The target is an integrase DNA-binding domain-containing protein from Alcanivorax.

Target sequence: MALTSADVRNAEPLKKDYKLRDDKGLYLLVEANGNRTWKFSYRFDGRSKVITLGPCPEVTLAFARQLRDEARELIADGTDPLTRCEKREVFSPSVETFEAVARD

Starting nanobody, numbered sequentially along its chain: EVQLVESGGGLVQPGGSLTLSCAASGFTVSDDWTAWYRQAPGKKRELVAGIGLSGRTDYMDSVKGRFTISRDNAKNSVYLQMNSLRAEDTAVYYCARFDPDPELGSLYLHWGQGTLVTVSS

Every structure and outcome here is a computed prediction, and nothing has been measured in the laboratory.

## Step 1: D58L

Q: Tell me what D58L, in CDR2, does to affinity for the target.

A: It raises the predicted affinity. Aspartate only grazes target T60, A62, F63 and Q66, whereas leucine packs against the last three, and binder A35 also gains contact with F63. This helical patch probably suits a nonpolar side chain better than a charge. The variant becomes the template, the best design so far, on which we build.

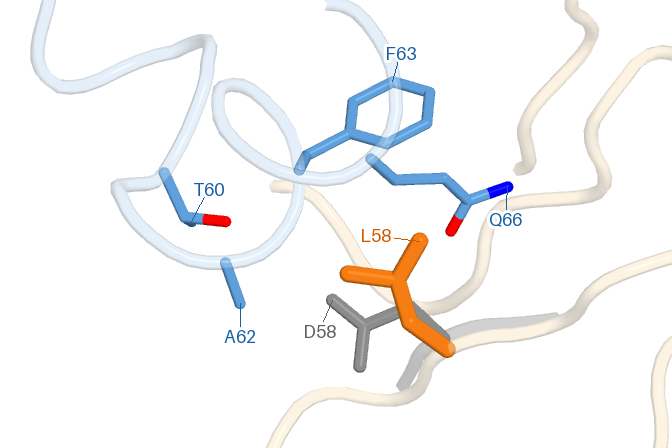
D58L, with the old side chain in gray, the new one in orange, and target T60, A62, F63 and Q66 in blue. Only one of the repeated predictions is pictured each time, with dashes for its possible hydrogen bonds; the text goes by what most predictions agree on, which may be fewer bonds.

## Step 2: L58A

Q: Where does the L58A variant land relative to the template?

A: It is predicted to land far below, with no reliable binding pose. Alanine is probably too short to replace leucine against target A62, F63 and Q66. Even aspartate supports a pose here, so size seems to matter alongside polarity. L58 stays.

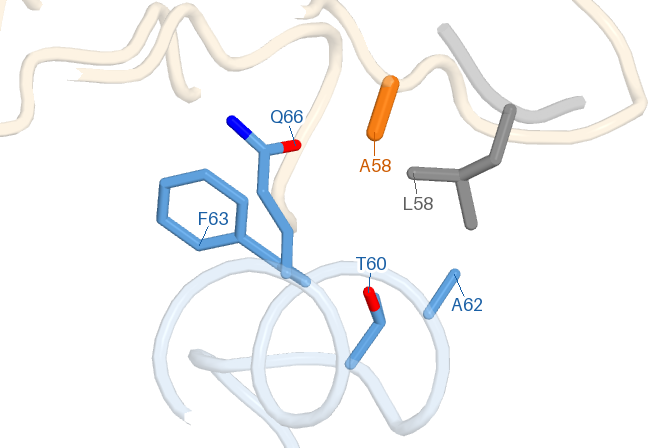
L58A beside target T60, A62, F63 and Q66.

## Step 3: D31E

Q: What does D31E, in CDR1, do to the strength of the complex?

A: Nothing notable is predicted. Glutamate keeps the backbone hydrogen bond to target R84 but loses the salt bridge to R88. The pose shifts: binder P102 gains contact with target L82, while binder A35 and L58 leave target F63. These changes may offset one another, and we keep D31.

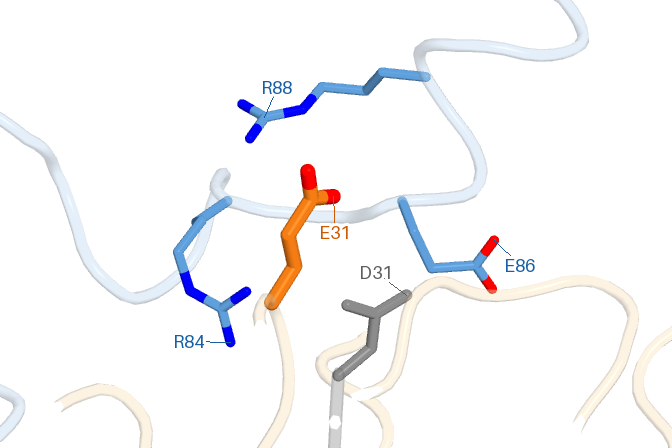
D31E near target R84, E86 and R88.

## Step 4: G52S, R56T and L107Y

Q: Tell me what G52S and R56T in CDR2, together with L107Y in CDR3, do to affinity.

A: They lower the predicted affinity sharply, and the binder cannot be placed with confidence. In the template, G52 lies just against target Q66 and E70, R56 forms salt bridges with target E70 and E73, and L107 rests on target I51 and L53. Crowding or lost charge pairing could be responsible, but we cannot single out one substitution. None is kept.

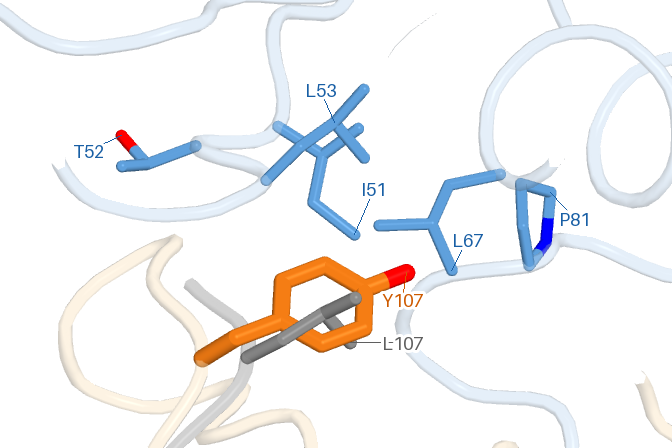
L107Y, with the variant laid onto the template's pose, near target I51, T52, L53, L67 and P81.

## Step 5: D31Y, G52A and L107D

Q: Where does a variant with D31Y, G52A and L107D, one in each CDR, land relative to the template?

A: Far below it in the prediction, without a dependable pose. Tyrosine removes the charge that pairs with target R88, alanine adds bulk near target Q66 and E70, and aspartate brings a charge to the nonpolar target I51 and L53. Any of these might be costly, and the template stands.

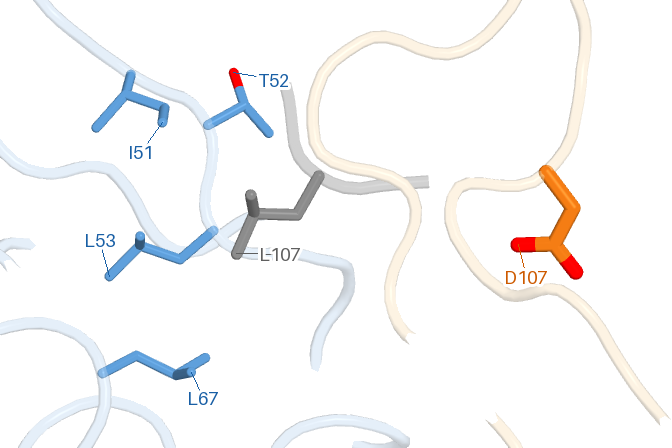
L107D, with the variant laid onto the template's pose, near target I51, T52, L53 and L67.

## Step 6: S54T

Q: What does S54T, in CDR2, do to the strength of the complex?

A: The computed strength hardly moves. Serine forms a hydrogen bond with target E70, while threonine only brushes E70 and E73. That bond seems dispensable, perhaps because binder W33, L53 and R56 also engage E70. The template keeps serine.

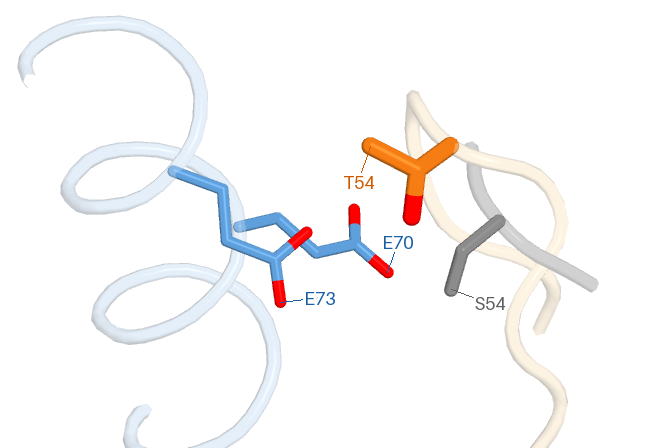
S54T beside target E70 and E73.

## Step 7: R56L

Q: Tell me what R56L, in CDR2, does to affinity.

A: It lowers the predicted affinity and leaves the pose uncertain. Arginine lies against target Q66, bonds to it through the backbone, and pairs with target E70 and E73. Leucine cannot form those salt bridges, which likely explains the loss on this acidic stretch of helix. R56 stays.

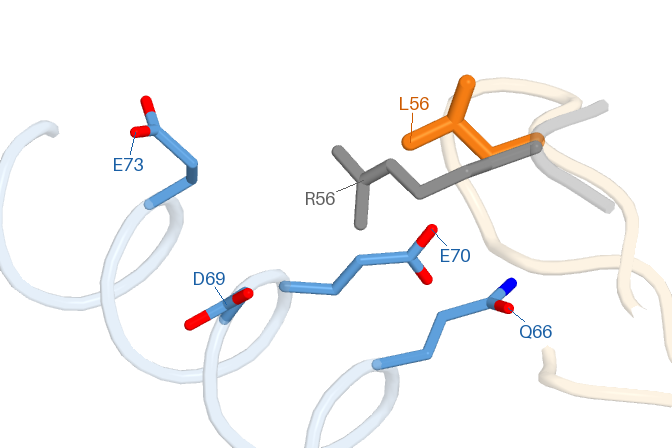
R56L near target Q66, D69, E70 and E73.

## Step 8: S106A

Q: Where does S106A, in CDR3, land relative to the template?

A: Above it, by prediction. Both residues sit against target T52, and the only contact change elsewhere is that binder L58 leaves target F63, so the contacts do not explain the gain. Possibly a methyl group is easier to bury here than a hydroxyl. A106 joins the template.

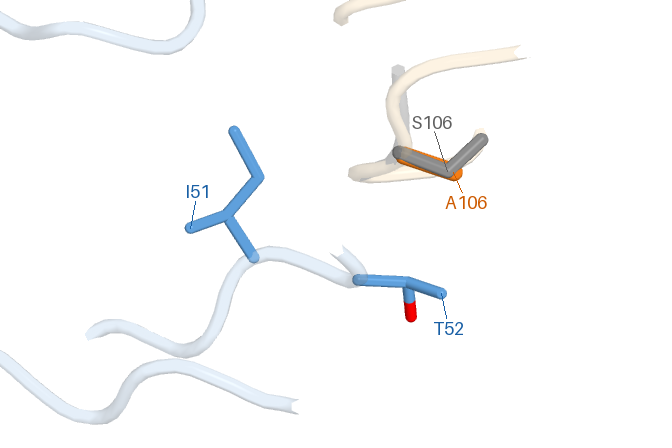
S106A beside target I51 and T52.

## Step 9: L109G

Q: What does L109G, in CDR3, do to the strength of the complex?

A: It greatly weakens the modelled complex, and no convincing pose emerges. Leucine leans on target P55. Glycine removes that side chain and frees the backbone, which may unsettle the neighboring part of CDR3 that pairs with a target strand. We do not keep it.

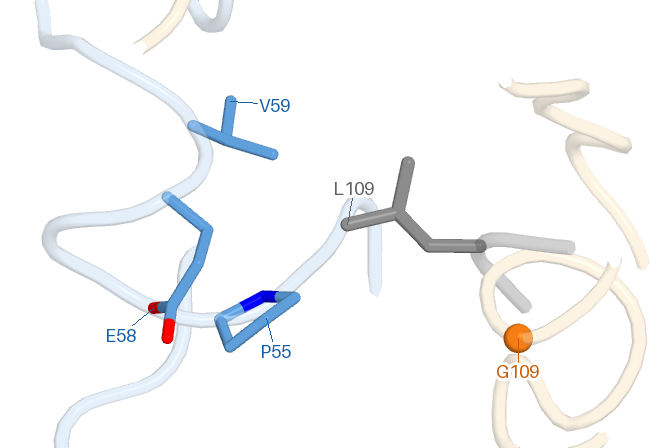
L109G, with the variant laid onto the template's pose, near target P55, E58 and V59.

## Step 10: A106N

Q: Tell me what A106N, in CDR3, does to affinity.

A: It lowers the expected affinity. Asparagine retains alanine's contact with target T52 and adds a hydrogen bond to it, but the pose shifts. Accommodating the larger polar group may cost more than the bond returns. A106 remains.

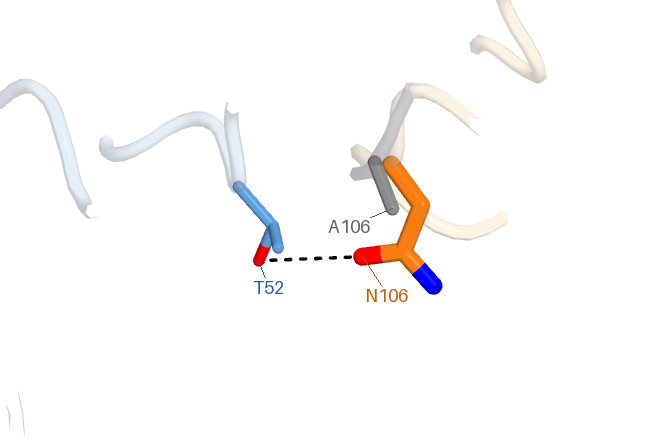
A106N beside target T52, with the old binder laid onto the new pose.

## Step 11: L109I

Q: Where does L109I, in CDR3, land relative to the template?

A: It is predicted to land far above. Yet isoleucine touches target P55 more lightly than leucine does. Elsewhere, binder P102 gains contact with target L82 and binder F98 loses target L67, which hardly accounts for so large a gain. Branching near the backbone may steady the loop, an idea that also fits the glycine result. I109 enters the template.

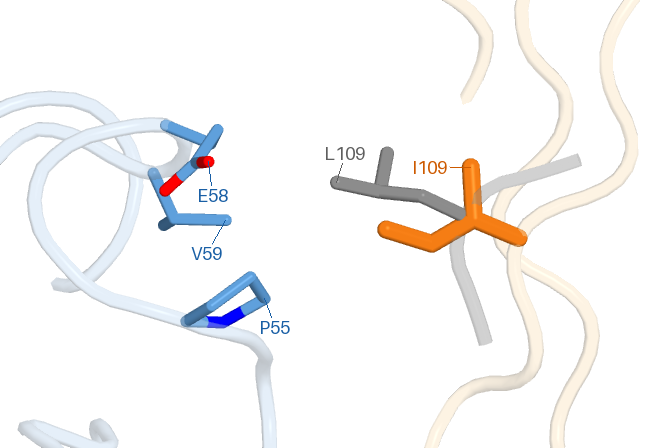
L109I near target P55, E58 and V59.

## Step 12: Y108T

Q: What does Y108T, in CDR3, do to the strength of the complex?

A: Nothing notable, as computed. Neither residue makes lasting contact with the target, so the aromatic ring appears to add little to the interface. The template retains Y108.

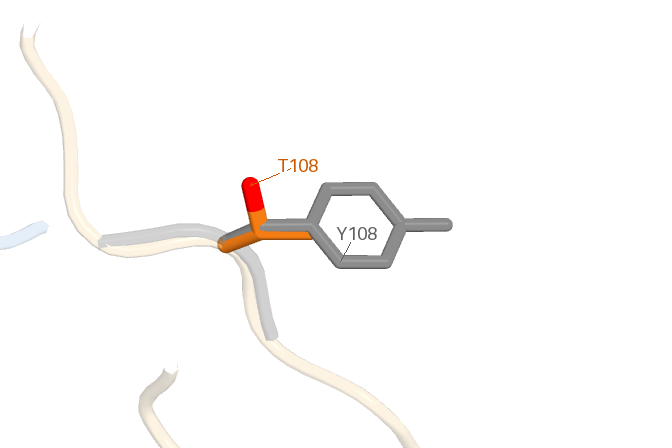
Y108T, with no target residue close enough to be drawn.

## Step 13: D101N

Q: Tell me what D101N, in CDR3, does to affinity.

A: It leaves the predicted affinity about the same. Both side chains merely skim target L82, suggesting that the negative charge matters little here. D101 stays.

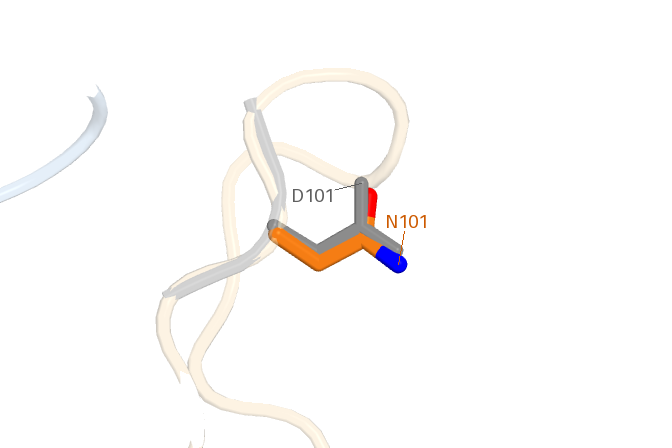
D101N, with no target residue near enough to appear.

## Step 14: T34M, S54T and D99A

Q: Where does a variant with T34M, S54T and D99A, one in each CDR, land relative to the template?

A: Above it in the prediction. Binder positions 34 and 99 have no persistent target contact before or after, and position 54 only grazes target E70 either way, so the contacts leave the gain unexplained. S54T alone makes little difference on an earlier template. That hints at an effect of the other two on loop shape, but neither is tested separately. All three are carried forward.

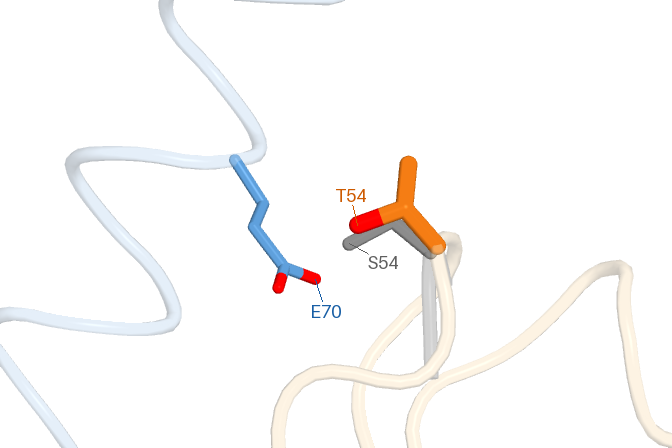
S54T beside target E70.

## Step 15: F98P

Q: What does F98P, in CDR3, do to the strength of the complex?

A: It severely weakens the predicted complex, leaving no trustworthy pose. Phenylalanine packs against target V59 and F63. Proline gives up that aromatic surface and restricts the backbone, and either change could disrupt the fit. We keep F98.

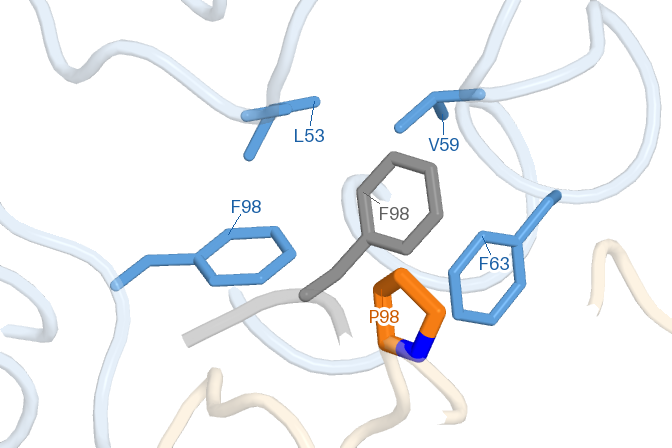
F98P near target L53, V59 and F63.

## Step 16: W33H

Q: Tell me what W33H, in CDR1, does to affinity.

A: It lowers the computed affinity. Tryptophan lies against target L67 and E70 and forms a hydrogen bond with E70. Histidine keeps the bond and contacts target F63, Q66 and L67, but neither it nor binder R56 now packs against E70. The larger ring probably fills this site better, and W33 stays.

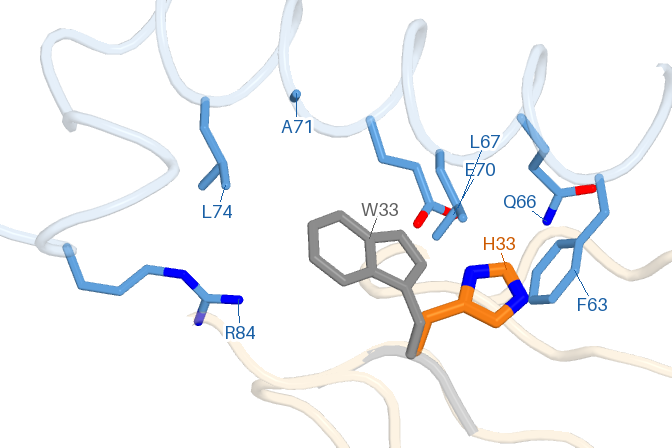
W33H among target residues including F63, Q66, L67 and E70.

## Step 17: L53H

Q: Where does L53H, in CDR2, land relative to the template?

A: Far below it, by prediction. Histidine preserves leucine's backbone hydrogen bond to target E70 and its contact with target L74, and adds packing and another bond to E70. Binder T54 also engages E70, but binder R56 stops packing there, and binder R97 comes close to the like-charged target R84. That repulsion, or a polar ring against L74, may outweigh the added bonds. The template keeps leucine.

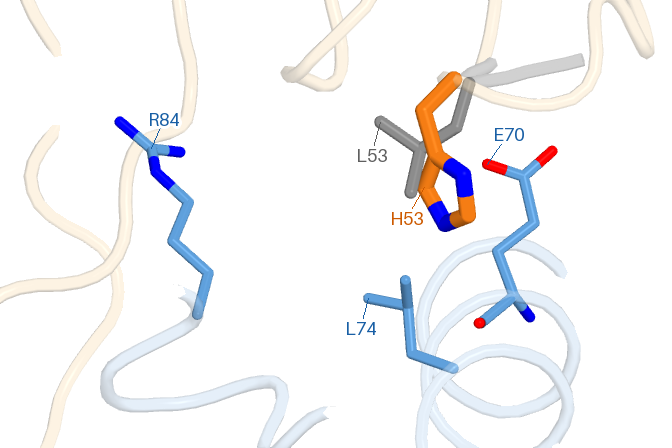
L53H near target E70, L74 and R84.

## What this target wants from a binder

The best design is the template from step 14, which carries T34M, S54T, D58L, D99A, S106A and L109I and is predicted to bind far better than the starting nanobody.

Its sequence: EVQLVESGGGLVQPGGSLTLSCAASGFTVSDDWMAWYRQAPGKKRELVAGIGLTGRTLYMDSVKGRFTISRDNAKNSVYLQMNSLRAEDTAVYYCARFAPDPELGALYIHWGQGTLVTVSS

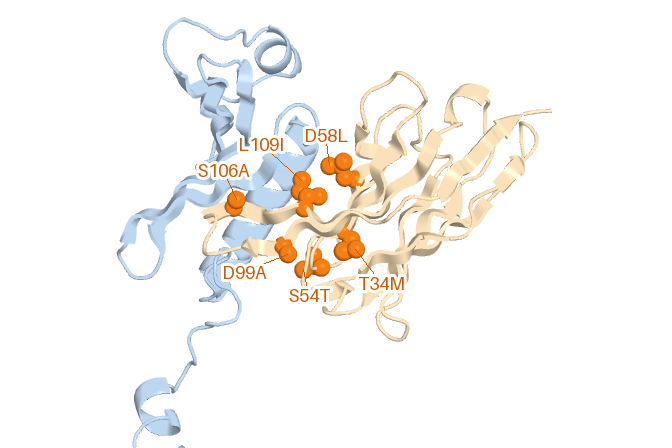
The final complex, with the target in pale blue, the binder in pale orange, and side chains that differ from the start as orange spheres.

The predictions favor substantial nonpolar side chains along the target's helical face. Binder W33 covers target L67, binder L53 meets target L74, and binder L58 rests on target A62, while binder L47 and F98 share target F63. A positive charge at binder R56 suits target E70 and E73. Binder D31 and D32 engage target R84, and binder Y37 bonds to the backbone of target E58, although D32, Y37 and L47 are never varied.

In CDR3, binder G105 and L107 pair backbone to backbone with target T52, and L107 packs against target I51, L53 and L67. Binder P100 and P102 rest on target L82. The predictions prefer a small alanine at binder position 106 and, strongly, isoleucine at 109, while positions 31, 54, 101 and 108 tolerate the single substitutions tried.

The changes to avoid in the binder, on these predictions, are histidine at 33 or 53, leucine at 56, alanine at 58, proline at 98, asparagine at 106 and glycine at 109. Here, well-fitting nonpolar side chains appear to count for more than extra hydrogen bonds.